Q: A phenylalanine sits in a loop at this site on the enamine deaminase RidA from Alphaproteobacteria, with a strand and a charged helix nearby.

The target is: MNKTIQTDKAPPSFSDYAQAVEVPAGARTVYVSGQVGVGLDGITPEDPSKQHELAWQNAFAILNDAGMDKTDIVEVFAILTSRADLSTYREVRDRMLAGHLTASTIMVAELASPDWKVEIAVRAAKTDAP

The starting minibinder is: GYTPADLGEIAALYAQMAPLLVKVQPLRKELQKVETLFSDGDPGDREAQARYAREIEELRAKIHVIHKKLNKIMNRLEQIYLAGQ

Folding the sequences together gives this model.
């Protein structure tokens, strides 16, 4: 089982993320390429909340094909195109992860398309049963 | 720039954050402890493993409630920052 790490020697987490996540030896790892809010039809929703939700759904679909789910996620690297979207990002993340804690980095930067508001790169790890 | 009203609200928001951070810290430490008990425990002791799994879910739920309150404070601080640019 992946384990959260908590120490009083560093600032506390302010949101649903862990200060660190420890992956046990022998776990298999999956690195999901950055997912943007683009559907299989190639359409990016204009609604920021729907675009964020779709990026998460894309990441979950890839993990499910690898025999993993959201509880196997250990790290999320998120890129937002605006600080104005931070509240949307937190609200959608917390709903999609349903209280599951990960290591987390959030950055504000431009993305390759002006239509994209979010990109989410997910790392997961699982110790398979023998 | 911040107005005097903005500065007052910022101070009040930080004052609200402090007790929430104090409240969540022991819950996060207990979560780490129970996760360790689950991982180090005997997988054949199904009753103990089920008890640890329930404790983990209960602790995550309690932590999540506090983090939702912290998120609302963070969202308001960010709104004040953006309005002051």
């Amino acid at each position: 089982m992946n384990k959260t790490i908590q120490t009083d020697k560093a600032p506390p987490s302010f949101s649903d993320y862990a200060q660190a996540v420890e992956v046990p030896a022998g776990a298999r790892t999956v690195y999901v390429s950055g997912q943007v809010g683009v559907g299989l039809d190639g359409i990016t929703p204009e609604d920021p909340s729907k675009q964020h939700e779709l990026a998460w759904q894309n990441a979950f679909a890839i993990l499910n094909d690898a025999g993993m789910d959201k509880t196997d996620i250990v790290e999320v690297f998120a890129i937002l195109t605006s600080r104005a979207d931070l509240s949307t990002y937190r609200e959608v993340r917390d709903r999609m992860l349903a209280g599951h804690l990960t290591a987390s980095t959030i950055m504000v930067a431009e993305l390759a398309s002006p239509d994209w508001k979010v990109e989410i790169a997910v790392r997961a790890a699982k110790t398979d049963a023998p | 720039g911040y107005t005097p009203a903005d500065l007052g609200e910022i101070a009040a928001l930080y004052a609200q954050m402090a007790p929430l951070l104090v409240k969540v810290q022991p819950l996060r430490k207990e979560l780490q402890k129970v996760e360790t008990l689950f991982s180090d425990g005997d997988p054949g002791d199904r009753e103990a493993q089920a008890r640890y799994a329930r404790e983990i879910e209960e602790l995550r739920a309690k932590i999540h409630v506090i983090h939702k309150k912290l998120n609302k404070i963070m969202n308001r601080l960010e709104q004040i920052y953006l309005a002051g640019q």

How do they meet?

A: Binder helix 1 follows the target's N-terminal strand and loop to that residue, Phe14. Helix 2 crosses target Ser15 and Asp16 and the helix bearing Arg90. All structures and binding outcomes here are computer predictions, not measurements. Each variant is built on the incumbent, the best design so far, and compared with it.

Q: What does N71Y do in binder helix 2?

A: Asn71 hydrogen-bonds to target Ser15 and Asp94 and rests against Arg90. The substitution is expected to hurt. No reliable bound arrangement emerges; a bulky ring probably cannot replace the small amide bridging loop and helix.

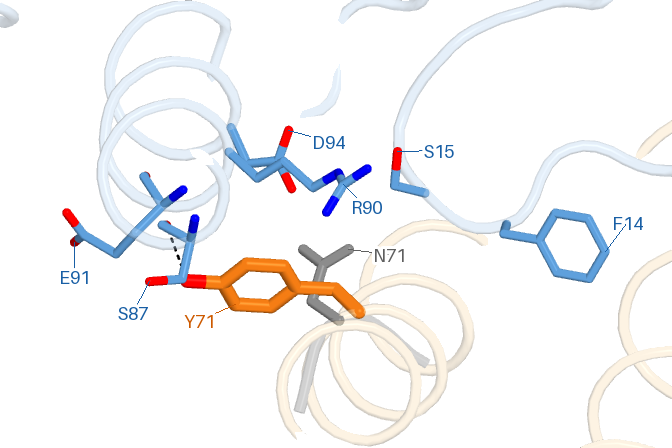
N71Y, with the old side chain gray, the new one orange, and target residues including Ser15, Arg90 and Asp94 blue. Here and below, any dashes link polar atoms that lie close in one sampled model; the discussion ignores those that don't recur across predictions.

Q: And N75Q, a turn along?

A: Asn75 touches target Ser87 and hydrogen-bonds to Arg90. Predicted affinity is about the same, so the incumbent stays. Glutamine keeps the Ser87 contact without the hydrogen bond, suggesting that bond contributes little.

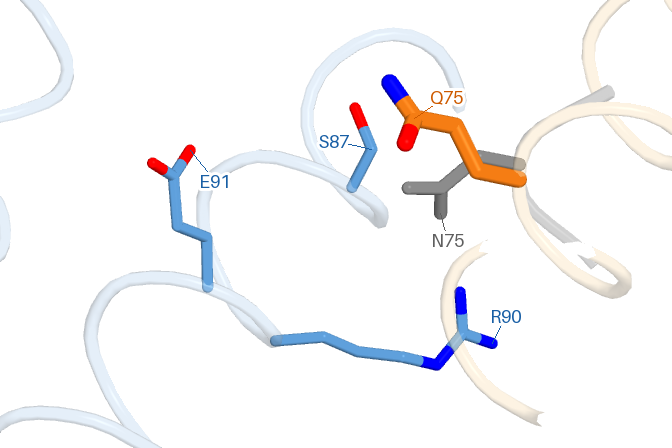
N75Q beside target Ser87, Arg90 and Glu91.

Q: What about E78Y?

A: Binder Glu78 lies against target Leu86 and forms a salt bridge with Arg90. Tyrosine is predicted to weaken binding. The complex becomes too uncertain to read contacts from, but losing the charge pair is a plausible cause.

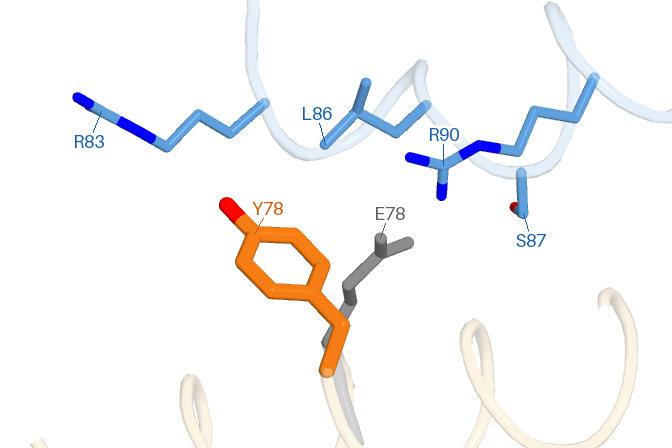
E78Y near target Arg83, Leu86 and Arg90.

Q: How does H67Y/E78V fare?

A: Alongside Glu78, this replaces binder His67, which hydrogen-bonds to target Asp16 and the Ser15 backbone. Predicted affinity is lower, and the binder has no dependable placement. Losing either polar side chain could be responsible.

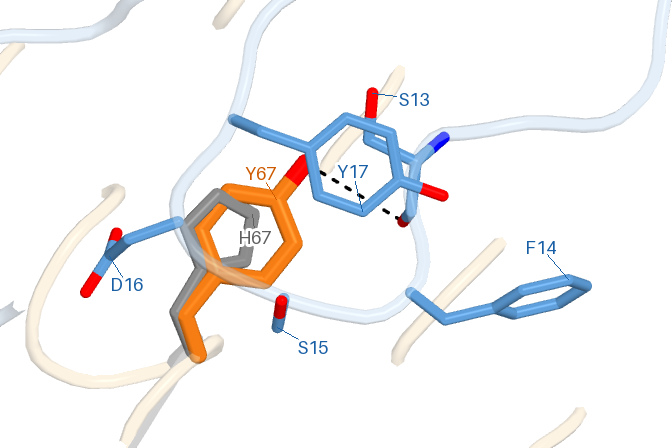
H67Y at the target loop from Ser13 to Tyr17.

Q: And I56F/H67R?

A: Binder Ile56 touches target Met1, while His67 holds the loop. Together the substitutions are computed to be strongly unfavorable. The bound geometry is unresolved; larger side chains may crowd the interface, though neither can be blamed individually.

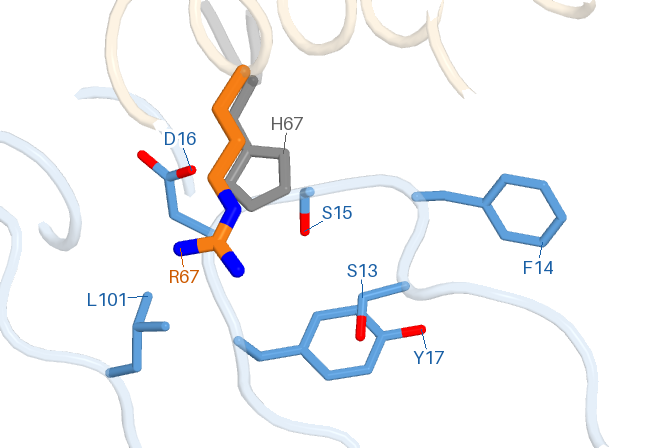
H67R with target Ser15, Asp16 and Leu101.

Q: What happens with T36Q/L82I?

A: Thr36 in binder helix 1 grazes target Lys3, and Leu82 in helix 2 meets target Arg83 and Ala84. The pair is predicted to be harmless but offers no advantage and is not kept. Gln36 hydrogen-bonds to Lys3, while Ile82 retains only Ala84, so a gain and a loss may cancel.

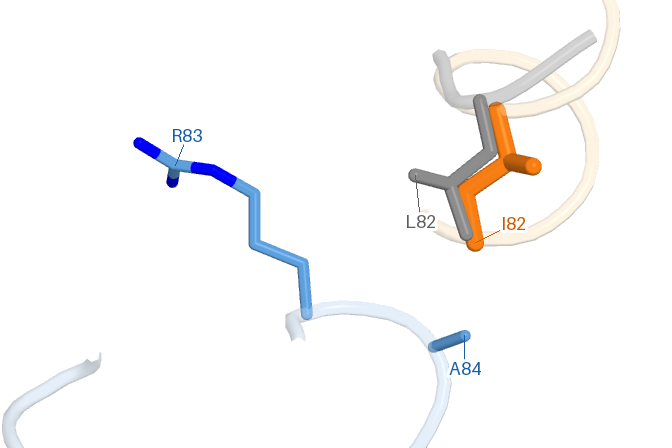
L82I next to target Arg83 and Ala84.

Q: What does E78D do?

A: It shortens the acid that meets target Leu86 and Arg90. This is expected to help, and the variant becomes the incumbent. Asp78 keeps both the packing and the salt bridge, so the contacts alone don't explain the gain. Perhaps a shorter side chain gives up less freedom on pairing.

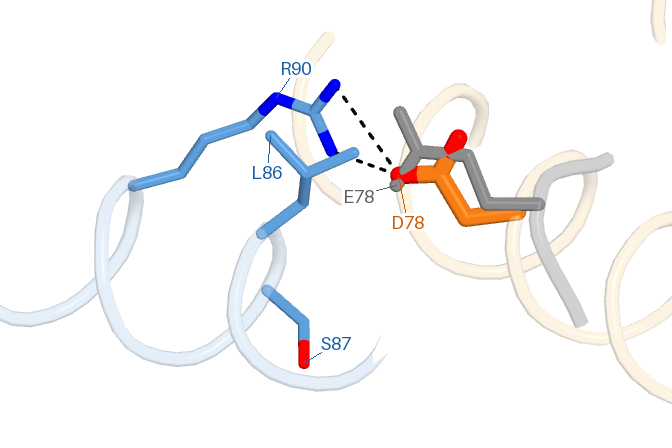
E78D beside target Leu86, Ser87 and Arg90.

Q: And M74L, on the same helix?

A: Met74 only brushes target Phe14 and Arg90. Predicted affinity is higher, and the substitution is carried forward. Leucine settles against Arg90, although binder His64 loses its hydrogen bond to target Asp16. The branched hydrocarbon may fit better along arginine's nonpolar stem.

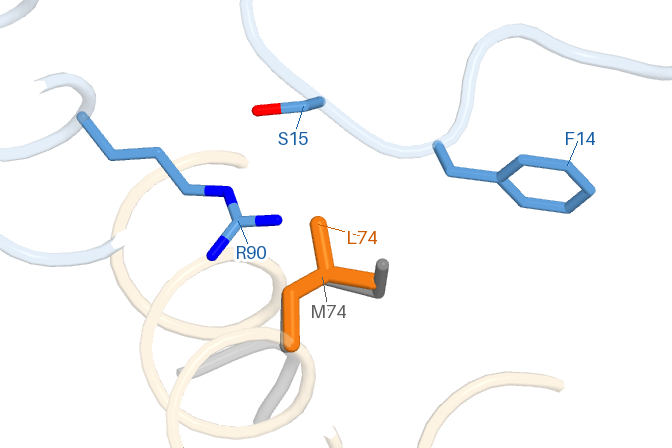
M74L among target Phe14, Ser15 and Arg90.

Q: How about L70I/Y81T?

A: In binder helix 2, Leu70 skims target Phe14 and Tyr81 leans on target Arg83. The pair is predicted to be very harmful. Ile70 still skims Phe14, but Thr81 has no lasting partner. Packing on target Pro12, Phe14 and Leu86 is lost elsewhere, which may outweigh new hydrogen bonds to the loop. The two effects cannot be separated.

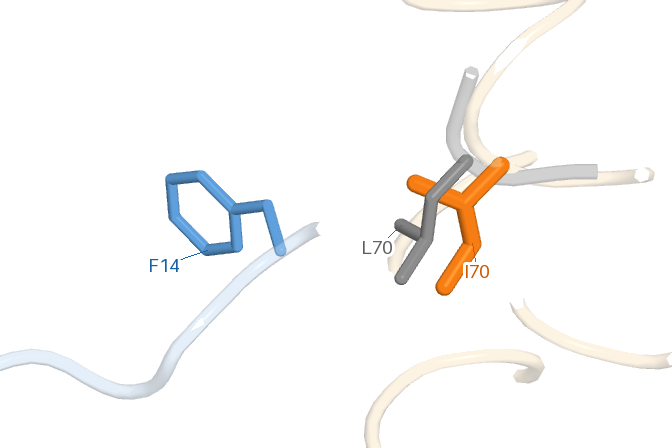
L70I next to target Phe14.

Q: What of Q25N in binder helix 1?

A: Gln25 rests on target Pro12. Predicted binding is essentially unchanged, and glutamine stays. Asn25 scarcely reaches target Gln6 and Pro12, while binder Lys29 picks up Gln6, possibly compensating.

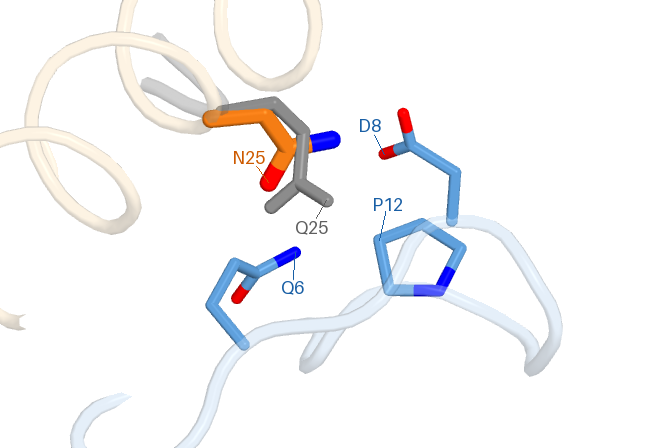
Q25N near target Gln6, Asp8 and Pro12.

Q: And R28M/H64Y, one in each helix?

A: Binder Arg28 touches target Gln6 and Ser13 and hydrogen-bonds to the Ser13 and Ser15 backbone. Binder His64 now lies against target Asp94, Ala98 and Gly99. The pair is predicted to strengthen binding greatly, and both join the incumbent.

Met28 contacts target Gln6 and Leu101. Tyr64 spans target Asp16, Asp94 and Gly99 and hydrogen-bonds to the Asp94 backbone, while binder Leu70 closes onto target Phe14. Methionine's nonpolar packing and tyrosine's longer, hydroxyl-tipped ring could both contribute.

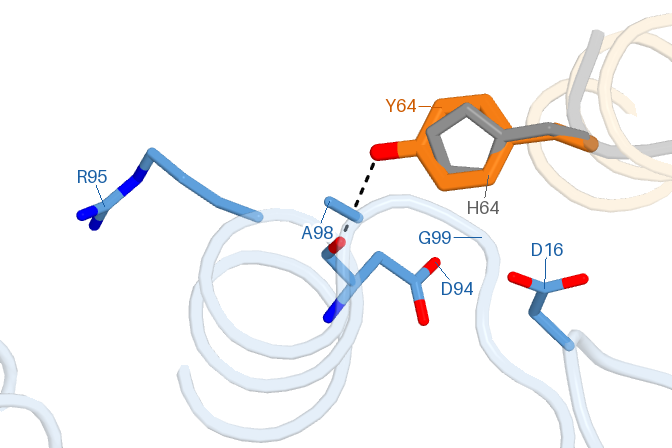
H64Y among target Asp16, Asp94, Ala98 and Gly99.

Q: What does R60M do in binder helix 2?

A: Arg60 makes only glancing contact with target Gly99 and His100. Methionine is computed to be unfavorable, though it grazes the same residues. Binder Asn71 gains a hydrogen bond to target Asp16, but Tyr64 loses its Asp16 contact and Asp94 backbone bond, and binder Met17 leaves target Phe14. The cost seems indirect.

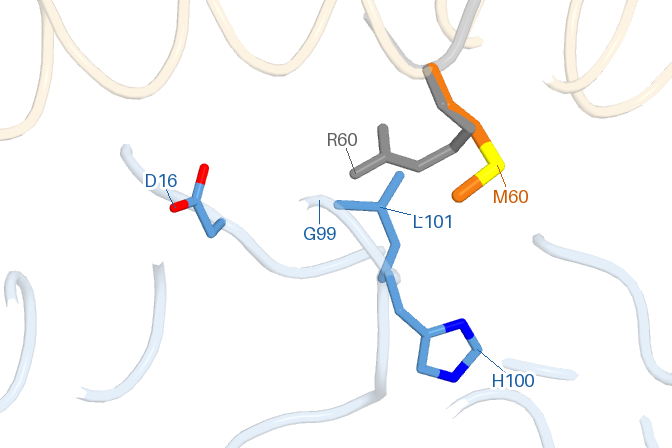
R60M near target Asp16, Gly99 and His100.

Q: And R60S?

A: Trading that same lightly touching arginine for serine is expected to hurt. Ser60 has no persistent target contact, and binder Tyr64 suffers the same losses. Arginine's length or charge may help keep the tyrosine seated in this acidic region.

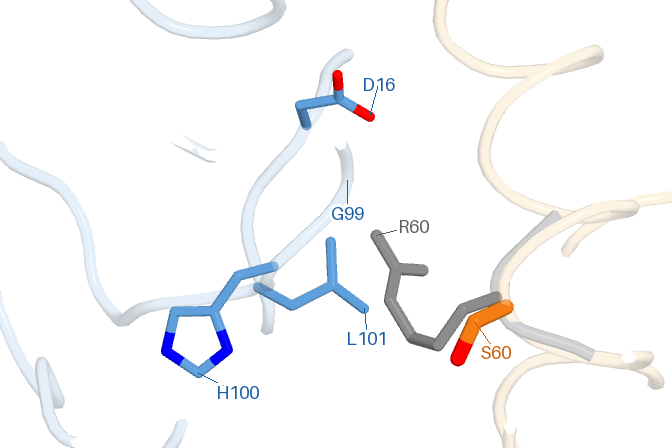
R60S with target Asp16, Gly99 and His100.

Q: How does D78Y fare?

A: Binder Asp78 touches target Leu86 and pairs with Arg90. Predicted affinity is far lower. Tyr78 lies against target Arg83 instead, binder Tyr81 loses its contact there, and Tyr64 again loses Asp16 and its backbone bond. Together with the earlier variants, this suggests the position needs an acid.

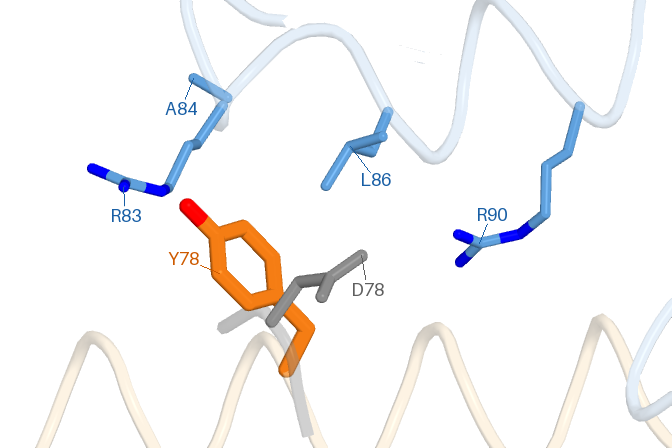
D78Y beside target Arg83, Leu86 and Arg90.

Q: What about Y64H/N75D?

A: Binder Tyr64 spans target Asp16, Asp94 and Gly99, and Asn75 meets target Ser87 and Arg90. The combination is predicted to weaken binding. His64 just hydrogen-bonds to Asp16, Asp75 keeps Ser87 and forms a salt bridge with Arg90, and binder His67 gains a bond to the Asp16 backbone. These may not repay the tyrosine's lost packing, but either substitution could be at fault.

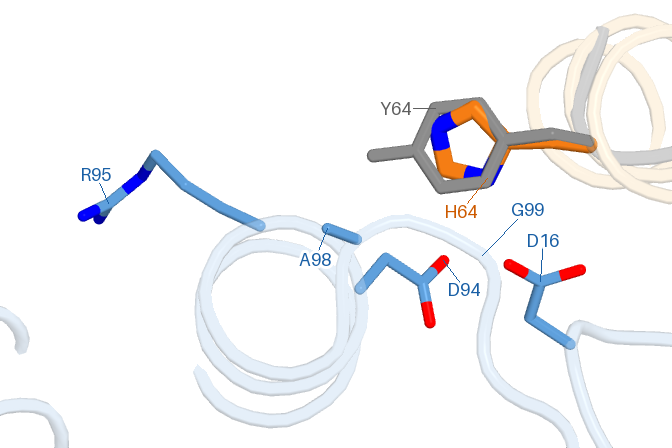
Y64H near target Asp16, Asp94 and Gly99.

Q: And Y64K?

A: This removes the same ring, with its bond to the target Asp94 backbone, and changes nothing else. Lysine is predicted to be harmful. It only skirts target Asp16, Asp94, Ala98 and Gly99, suggesting that a complementary charge cannot replace the ring's fit.

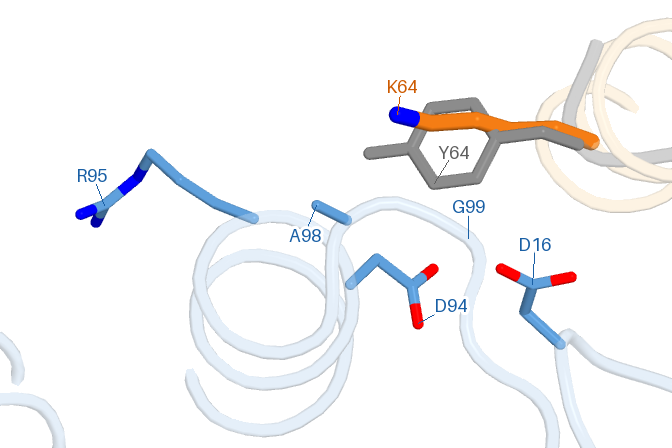
Y64K among target Asp16, Asp94, Ala98 and Gly99.

Q: Which design comes out best overall?

A: The one carrying R28M/H64Y/M74L/E78D, with predicted affinity far higher than the start: GYTPADLGEIAALYAQMAPLLVKVQPLMKELQKVETLFSDGDPGDREAQARYAREIEELRAKIYVIHKKLNKILNRLDQIYLAGQ

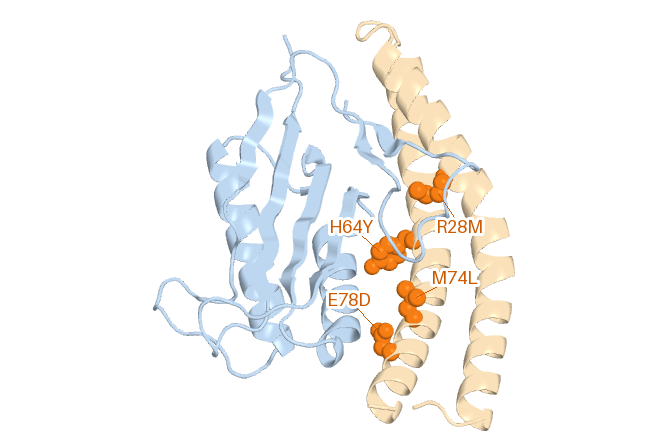
The final complex, with the target pale blue, the binder pale orange and the R28M/H64Y/M74L/E78D side chains as orange spheres.

Q: So what does this target want from a binder?

A: Around target Arg90, the predictions favor a short acid at binder position 78 and leucine at 74. They favor tyrosine at 64, reaching between target Asp16 and Asp94, with Arg60 retained nearby. At the target's Ser15 and Asp16 loop, they favor compact hydrogen-bonding side chains: binder Asn71 and probably His67.

Binder Met17, Leu21, Leu70 and Leu74 give target Phe14 a hydrophobic surround, while binder Gln32 and Glu35 hydrogen-bond to the target's N-terminal backbone, though most of these positions are untested. Support for binder Met28 and Tyr81 comes only from paired substitutions.

Binder positions 25, 36, 75 and 82 appear to tolerate modest changes. The predictions argue against tyrosine at 71 or 78, lysine at 64, and assuming that a residue with little direct contact, like Arg60, is free to change.